# Reshaping a minibinder for a Lactobacillus Rgg domain

Our target was the HTH-type transcriptional regulator Rgg C-terminal domain-containing protein from Lactobacillus.

Target sequence: MITESELSEKNKENQNLIADGLLELLNPDKSDQKIREEIKKKIFEIPKFNSTKFMLYCNSMRFYSSADNEAIVRKIIEKYQVRESMLVKKSLFSLAINVLVLSIEENKFENIDFANKVPTNPDIFFYKSAMTFFTYFIQYKKNQDKSALQYCDTIIKSFCLVGMPEYGEELQKFKDKYK

Starting binder: SNYFNFPLDLLFYIEGIDNVIKSDSLSPGLKSMFKELKEAIKKYAKKHGLNEDEPLFFDKELVKALEKVVLKYKN

Every structure and outcome here came from computational prediction of the interface, not from measurement.

## P7L and Y73R

The first candidate replaced the binder's loop residue P7, which lay against target F126, and Y73 in helix 3, whose backbone hydrogen-bonded to target Q15. In terms of predicted binding, it was far inferior to its parent, the starting design. L7 found no lasting contact and R73 only grazed Q15. Proline may have braced the loop, though either replacement could have been responsible.

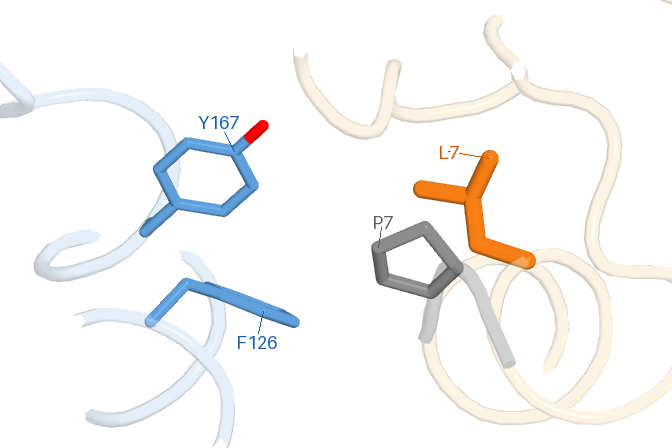
P7L near target F126 and Y167, with the old side chain gray, the new one orange and target residues blue. In every panel, a dashed line is a polar contact in that particular model; the text follows the consensus of the predictions, so the two can differ.

## N5Q, I17L and F58L

Binder N5 and I17 had no consistent partners, while F58 touched target L26. On this prediction, the replacements would make binding stronger, and the candidate became the parent. The binder repositioned: Q5 hydrogen-bonded to target N59, L17 met target M55, and the backbones of binder F6 and P7 bonded to target N98 and S94, respectively. Better loop anchoring plausibly helped, but no single replacement could be credited.

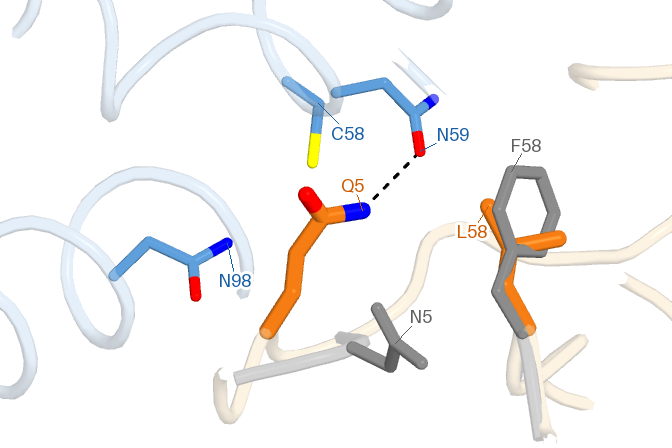
N5Q and F58L near target C58, N59 and N98, with the old binder overlaid on the new pose.

## L17V, F57L and Y73L

Here binder L17 rested on target M55, F57 touched target Y167, and Y73 held its backbone bond to target Q15. Under these replacements, modelled binding was much worse. L57 and L73 still found partners, but V17 lost M55, and the binder moved, breaking its Q5 bond to target N59. Valine may have been too short.

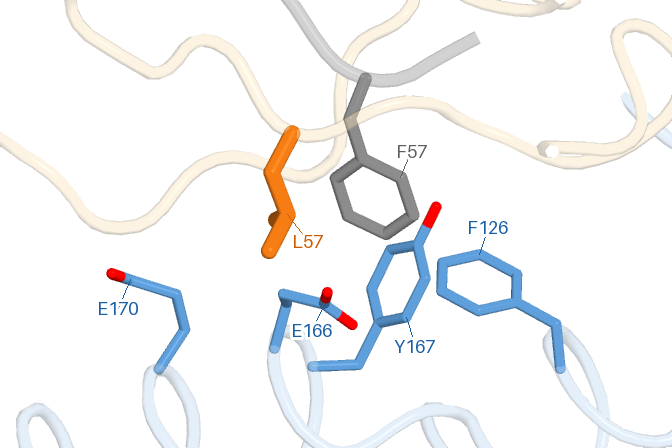
F57L beside target F126, E166, Y167 and E170.

## F12P and E54S

In the binder's first helix, F12 contacted target S51, F54, L87 and S91; binder E54 had no regular partner. The pair was computed to help binding and was carried forward. P12 touched only L87, S54 stayed free, and binder D53 gained a salt bridge to target K90. Proline often suits the start of a helix, which might have outweighed the lost contacts.

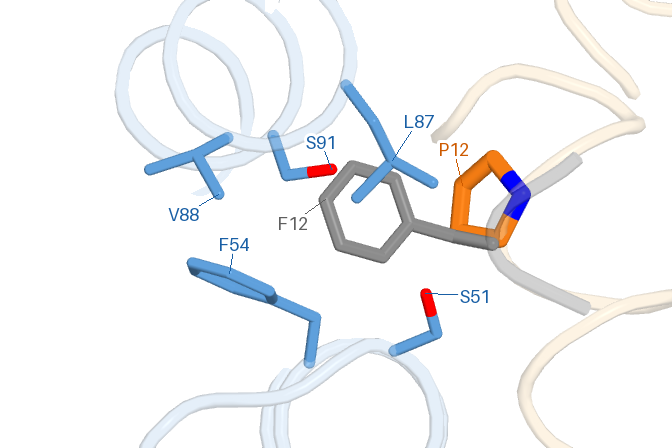
F12P among target S51, F54, L87, V88 and S91.

## L71E and Y73P

We move to helix 3, where binder L71 touched target L23 and Y73 bonded to target Q15. The predicted call: far worse. Neither new residue engaged the target, and binder M33 and F34 lost target L22. Charge suits a hydrophobic contact poorly, and proline can disrupt a helix's later turns, so both were suspects.

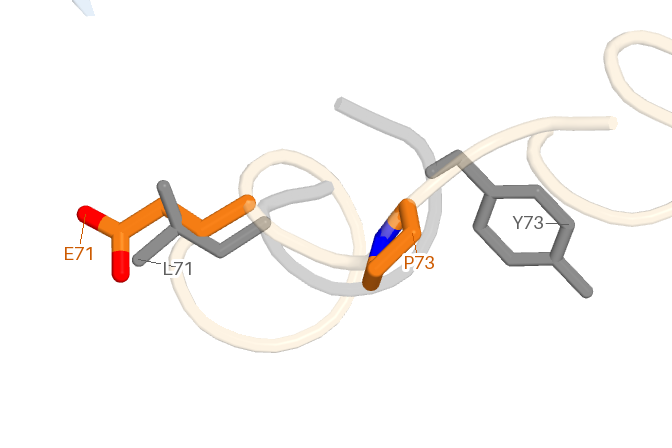
Y73P and L71E, with the old binder overlaid on the new pose.

## N2E

The backbone of binder N2 hydrogen-bonded to target K177. This change seemed to help predicted binding, giving us a new parent. E2 merely brushed target D29 and K177, but binder F4 gained target Y167 and L171, and P7 regained target F126. The benefit may have come indirectly, through a better-seated loop.

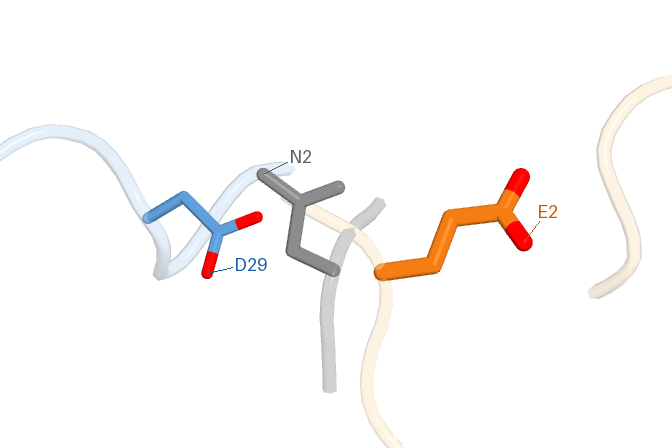
N2E near target D29.

## L8Y and L17K

Binder L8 sat against target C58 and S91, and L17 against target M55. For binding, the model rated this candidate far below its parent. Y8 made only glancing contacts, K17 made none that lasted, and the displaced binder lost its hold on target R62. A bulky ring and a charge probably fitted these leucine sites poorly.

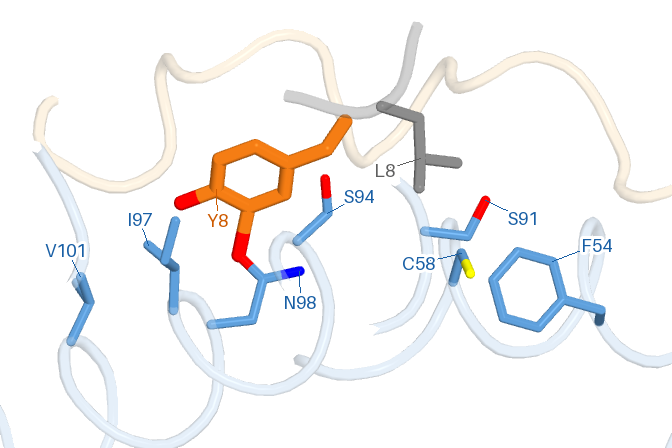
L8Y among target F54, C58, S91, S94, I97, N98 and V101.

## F6Y

Binder F6 nestled among target S94, I97, F126, Y127, A130 and Y167. On this prediction, tyrosine would make binding weaker. Y6 added a hydrogen bond to the F126 backbone but lost Y167, while binder F4 lost target Y167, E170 and L171. Accommodating the hydroxyl apparently cost packing nearby.

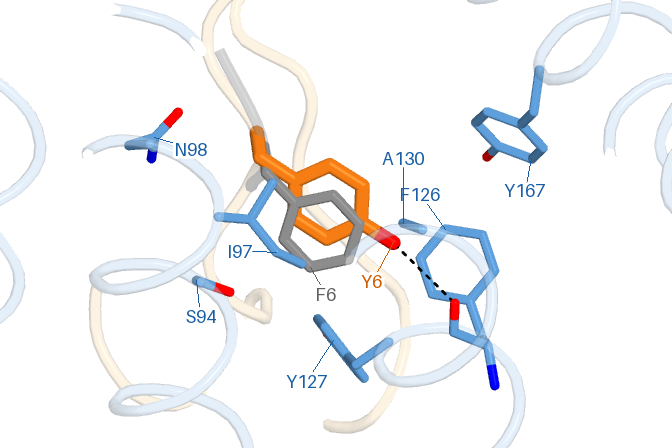
F6Y among target S94, I97, N98, F126, Y127, A130 and Y167.

## E2Y, E15N and L30Q

Binder E2 skimmed target D29 and K177, E15 hydrogen-bonded to target S51, and L30 in helix 2 touched target Q15 and I18. Under these replacements, expected binding was far worse. Y2 gained contacts around target F174 and Q30 kept leucine's partners, but N15 lost the S51 bond. That loss, or a polar group against I18, may have outweighed the gains.

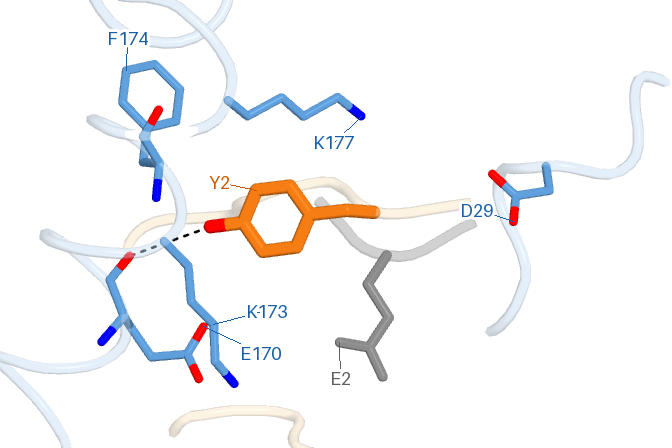
E2Y near target D29, E170, K173, F174 and K177.

## D53L

The binder's loop residue D53 made only slight contact with target K90. Leucine there was computed to hurt binding severely. L53 found no partner, and the binder settled differently, loosening F4 and breaking the Q5 bond to target N59. The old contact hardly explained so large an effect; perhaps aspartate supported the loop's shape.

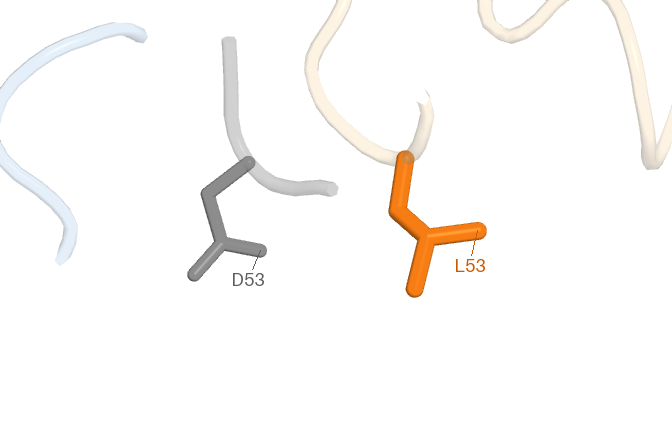
D53L, with the old binder overlaid on the new pose.

## F6M, F57L and L58Q

Binder F6 filled its pocket, F57 touched target F126 and Y167, and L58 grazed target N59. Our computed call: much worse. Q58 hydrogen-bonded to N59, but M6 lost Y167 and L57 lost F126. This aromatic patch may have preferred rings, although the replacements were not separated.

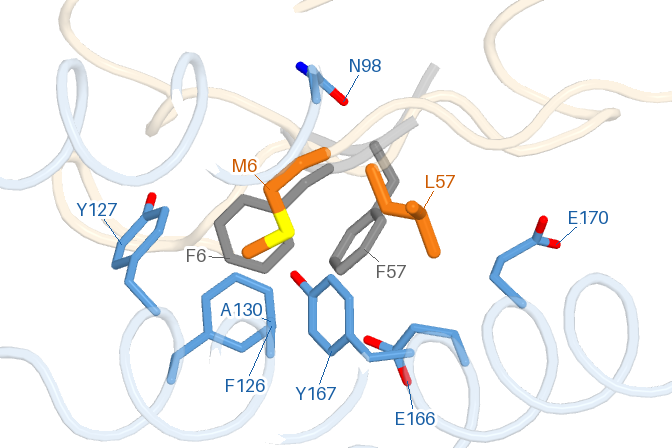
F6M and F57L near target N98, F126, Y127, A130, E166, Y167 and E170.

## P7L and K74R

Binder P7 touched target F126 and bonded through its backbone to target S94; K74 touched target A19 and formed a salt bridge with target D20. The changes seemed to hurt modelled binding badly. R74 preserved the bridge, but L7 lost both partners as the binder shifted. That made losing proline the likelier cause.

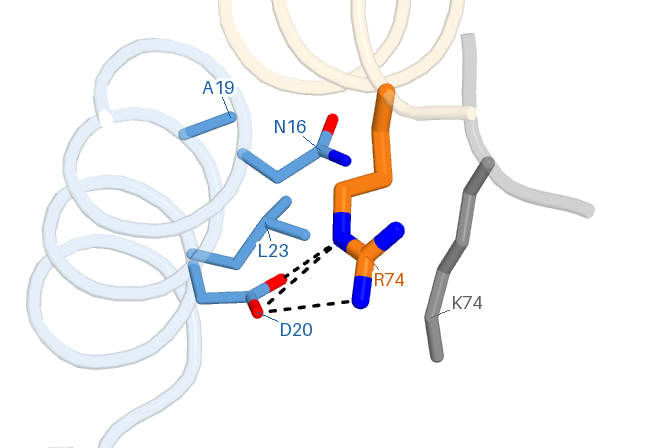
K74R beside target N16, A19, D20 and L23.

## L30Y and L58R

Binder L30 lay against target Q15 and I18, with L58 at the fringe of target N59. This candidate was predicted to bind far less well than its parent. Y30 hydrogen-bonded to the target backbone at N11, N14 and Q15, and R58 did so at L26. Yet binder F4 and P7 lost packing, which the added bonds presumably could not repay.

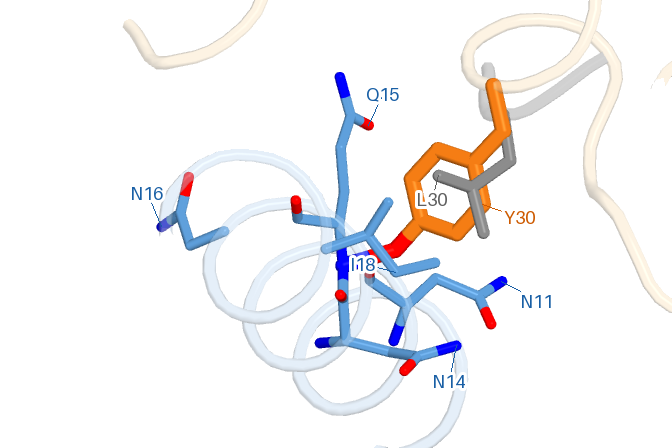
L30Y beside target N11, N14, Q15, N16 and I18.

## P7L and L30V

Again binder P7 held target S94 and F126, and L30 touched target Q15 and I18. On this prediction, binding would be much weaker. V30 kept both partners, whereas L7 disengaged and the reoriented binder lost its Y3 and F4 contacts with target R62. Suspicion again fell on the loop.

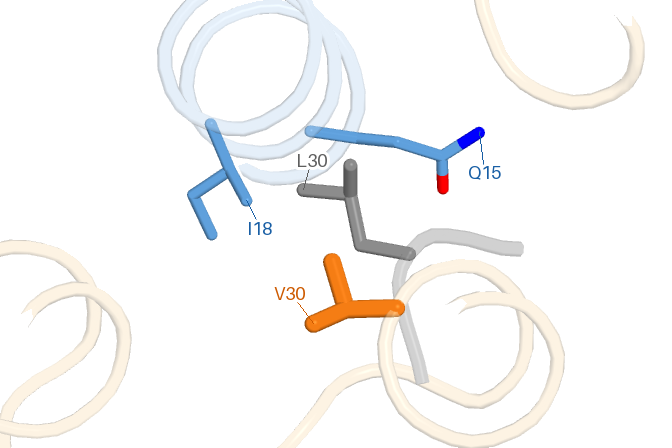
L30V beside target Q15 and I18, with the old binder overlaid on the new pose.

## P7N, F34L and Y73N

Besides P7, with its target partners S94 and F126, this candidate replaced binder F34, against target I18 and L22, and Y73, against target Q15. Computed binding was far worse. N7 bonded to S94 but lost F126, L34 lost both partners, and N73 kept only the backbone bond. Reduced hydrophobic contact was a plausible cause.

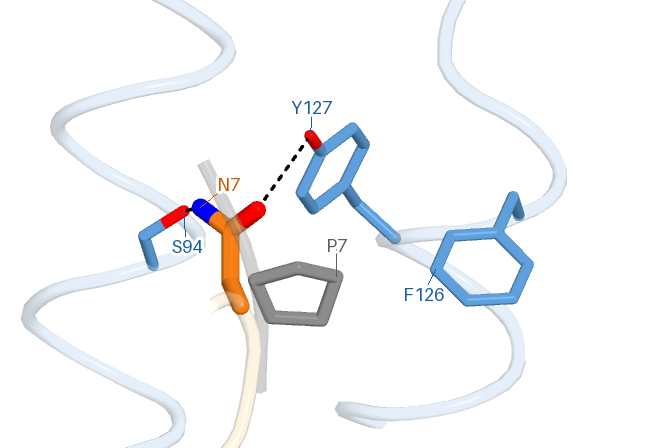
P7N near target S94, F126 and Y127.

## P12F

Binder P12 touched only target L87. Restoring phenylalanine was predicted to hurt binding greatly. F12 reached target S51, F54, L87, V88 and S91, yet binder F4 lost target Y167, E170 and L171. This isolated reversal supported proline's role in the earlier gain, perhaps through positioning the preceding loop.

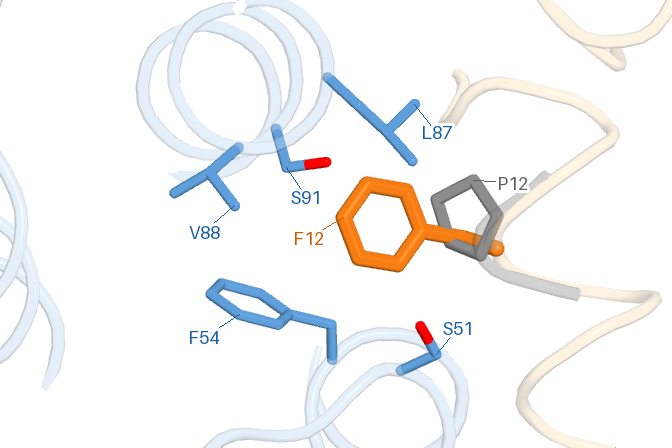
P12F among target S51, F54, L87, V88 and S91.

## What the target favored

The best design carried N2E, N5Q, F12P, I17L, E54S and F58L. It was predicted to bind far better than the start, with a confidently modelled interface.

Final binder: SEYFQFPLDLLPYIEGLDNVIKSDSLSPGLKSMFKELKEAIKKYAKKHGLNEDSPLFLDKELVKALEKVVLKYKN

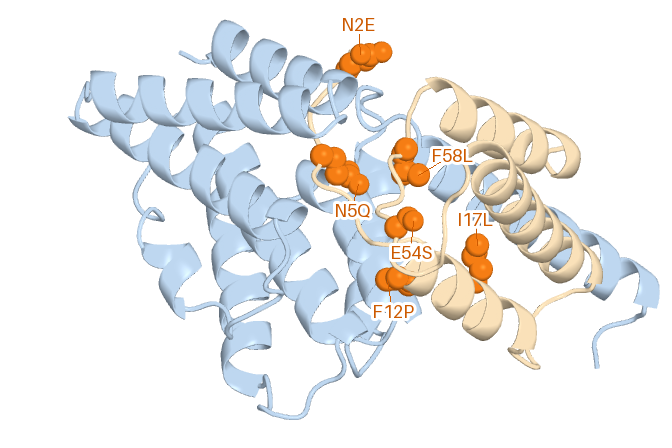
The final complex, with the target pale blue, the binder pale orange and changed side chains as orange spheres.

The predictions favored a well-seated N-terminal binder loop: F4 against target V101, F134, Y167, L171 and F174, and phenylalanine rather than tyrosine at 6, beside target I97 and F126. They also favored glutamate at binder position 2, proline at 12 and aspartate at 53. Evidence for Q5, P7, L8, L17 and F57 came only from combined replacements.

In the binder's helices, hydrophobic L30, M33, F34, V63, L66, V70 and L71 covered target I18, L22, L23 and L26. Binder E15, Y73 and K74 added polar links to target S51, Q15 and D20, respectively.

The predictions argued against replacing the prolines at 7 and 12, putting charge on hydrophobic contacts, or adding local contacts while loosening F4.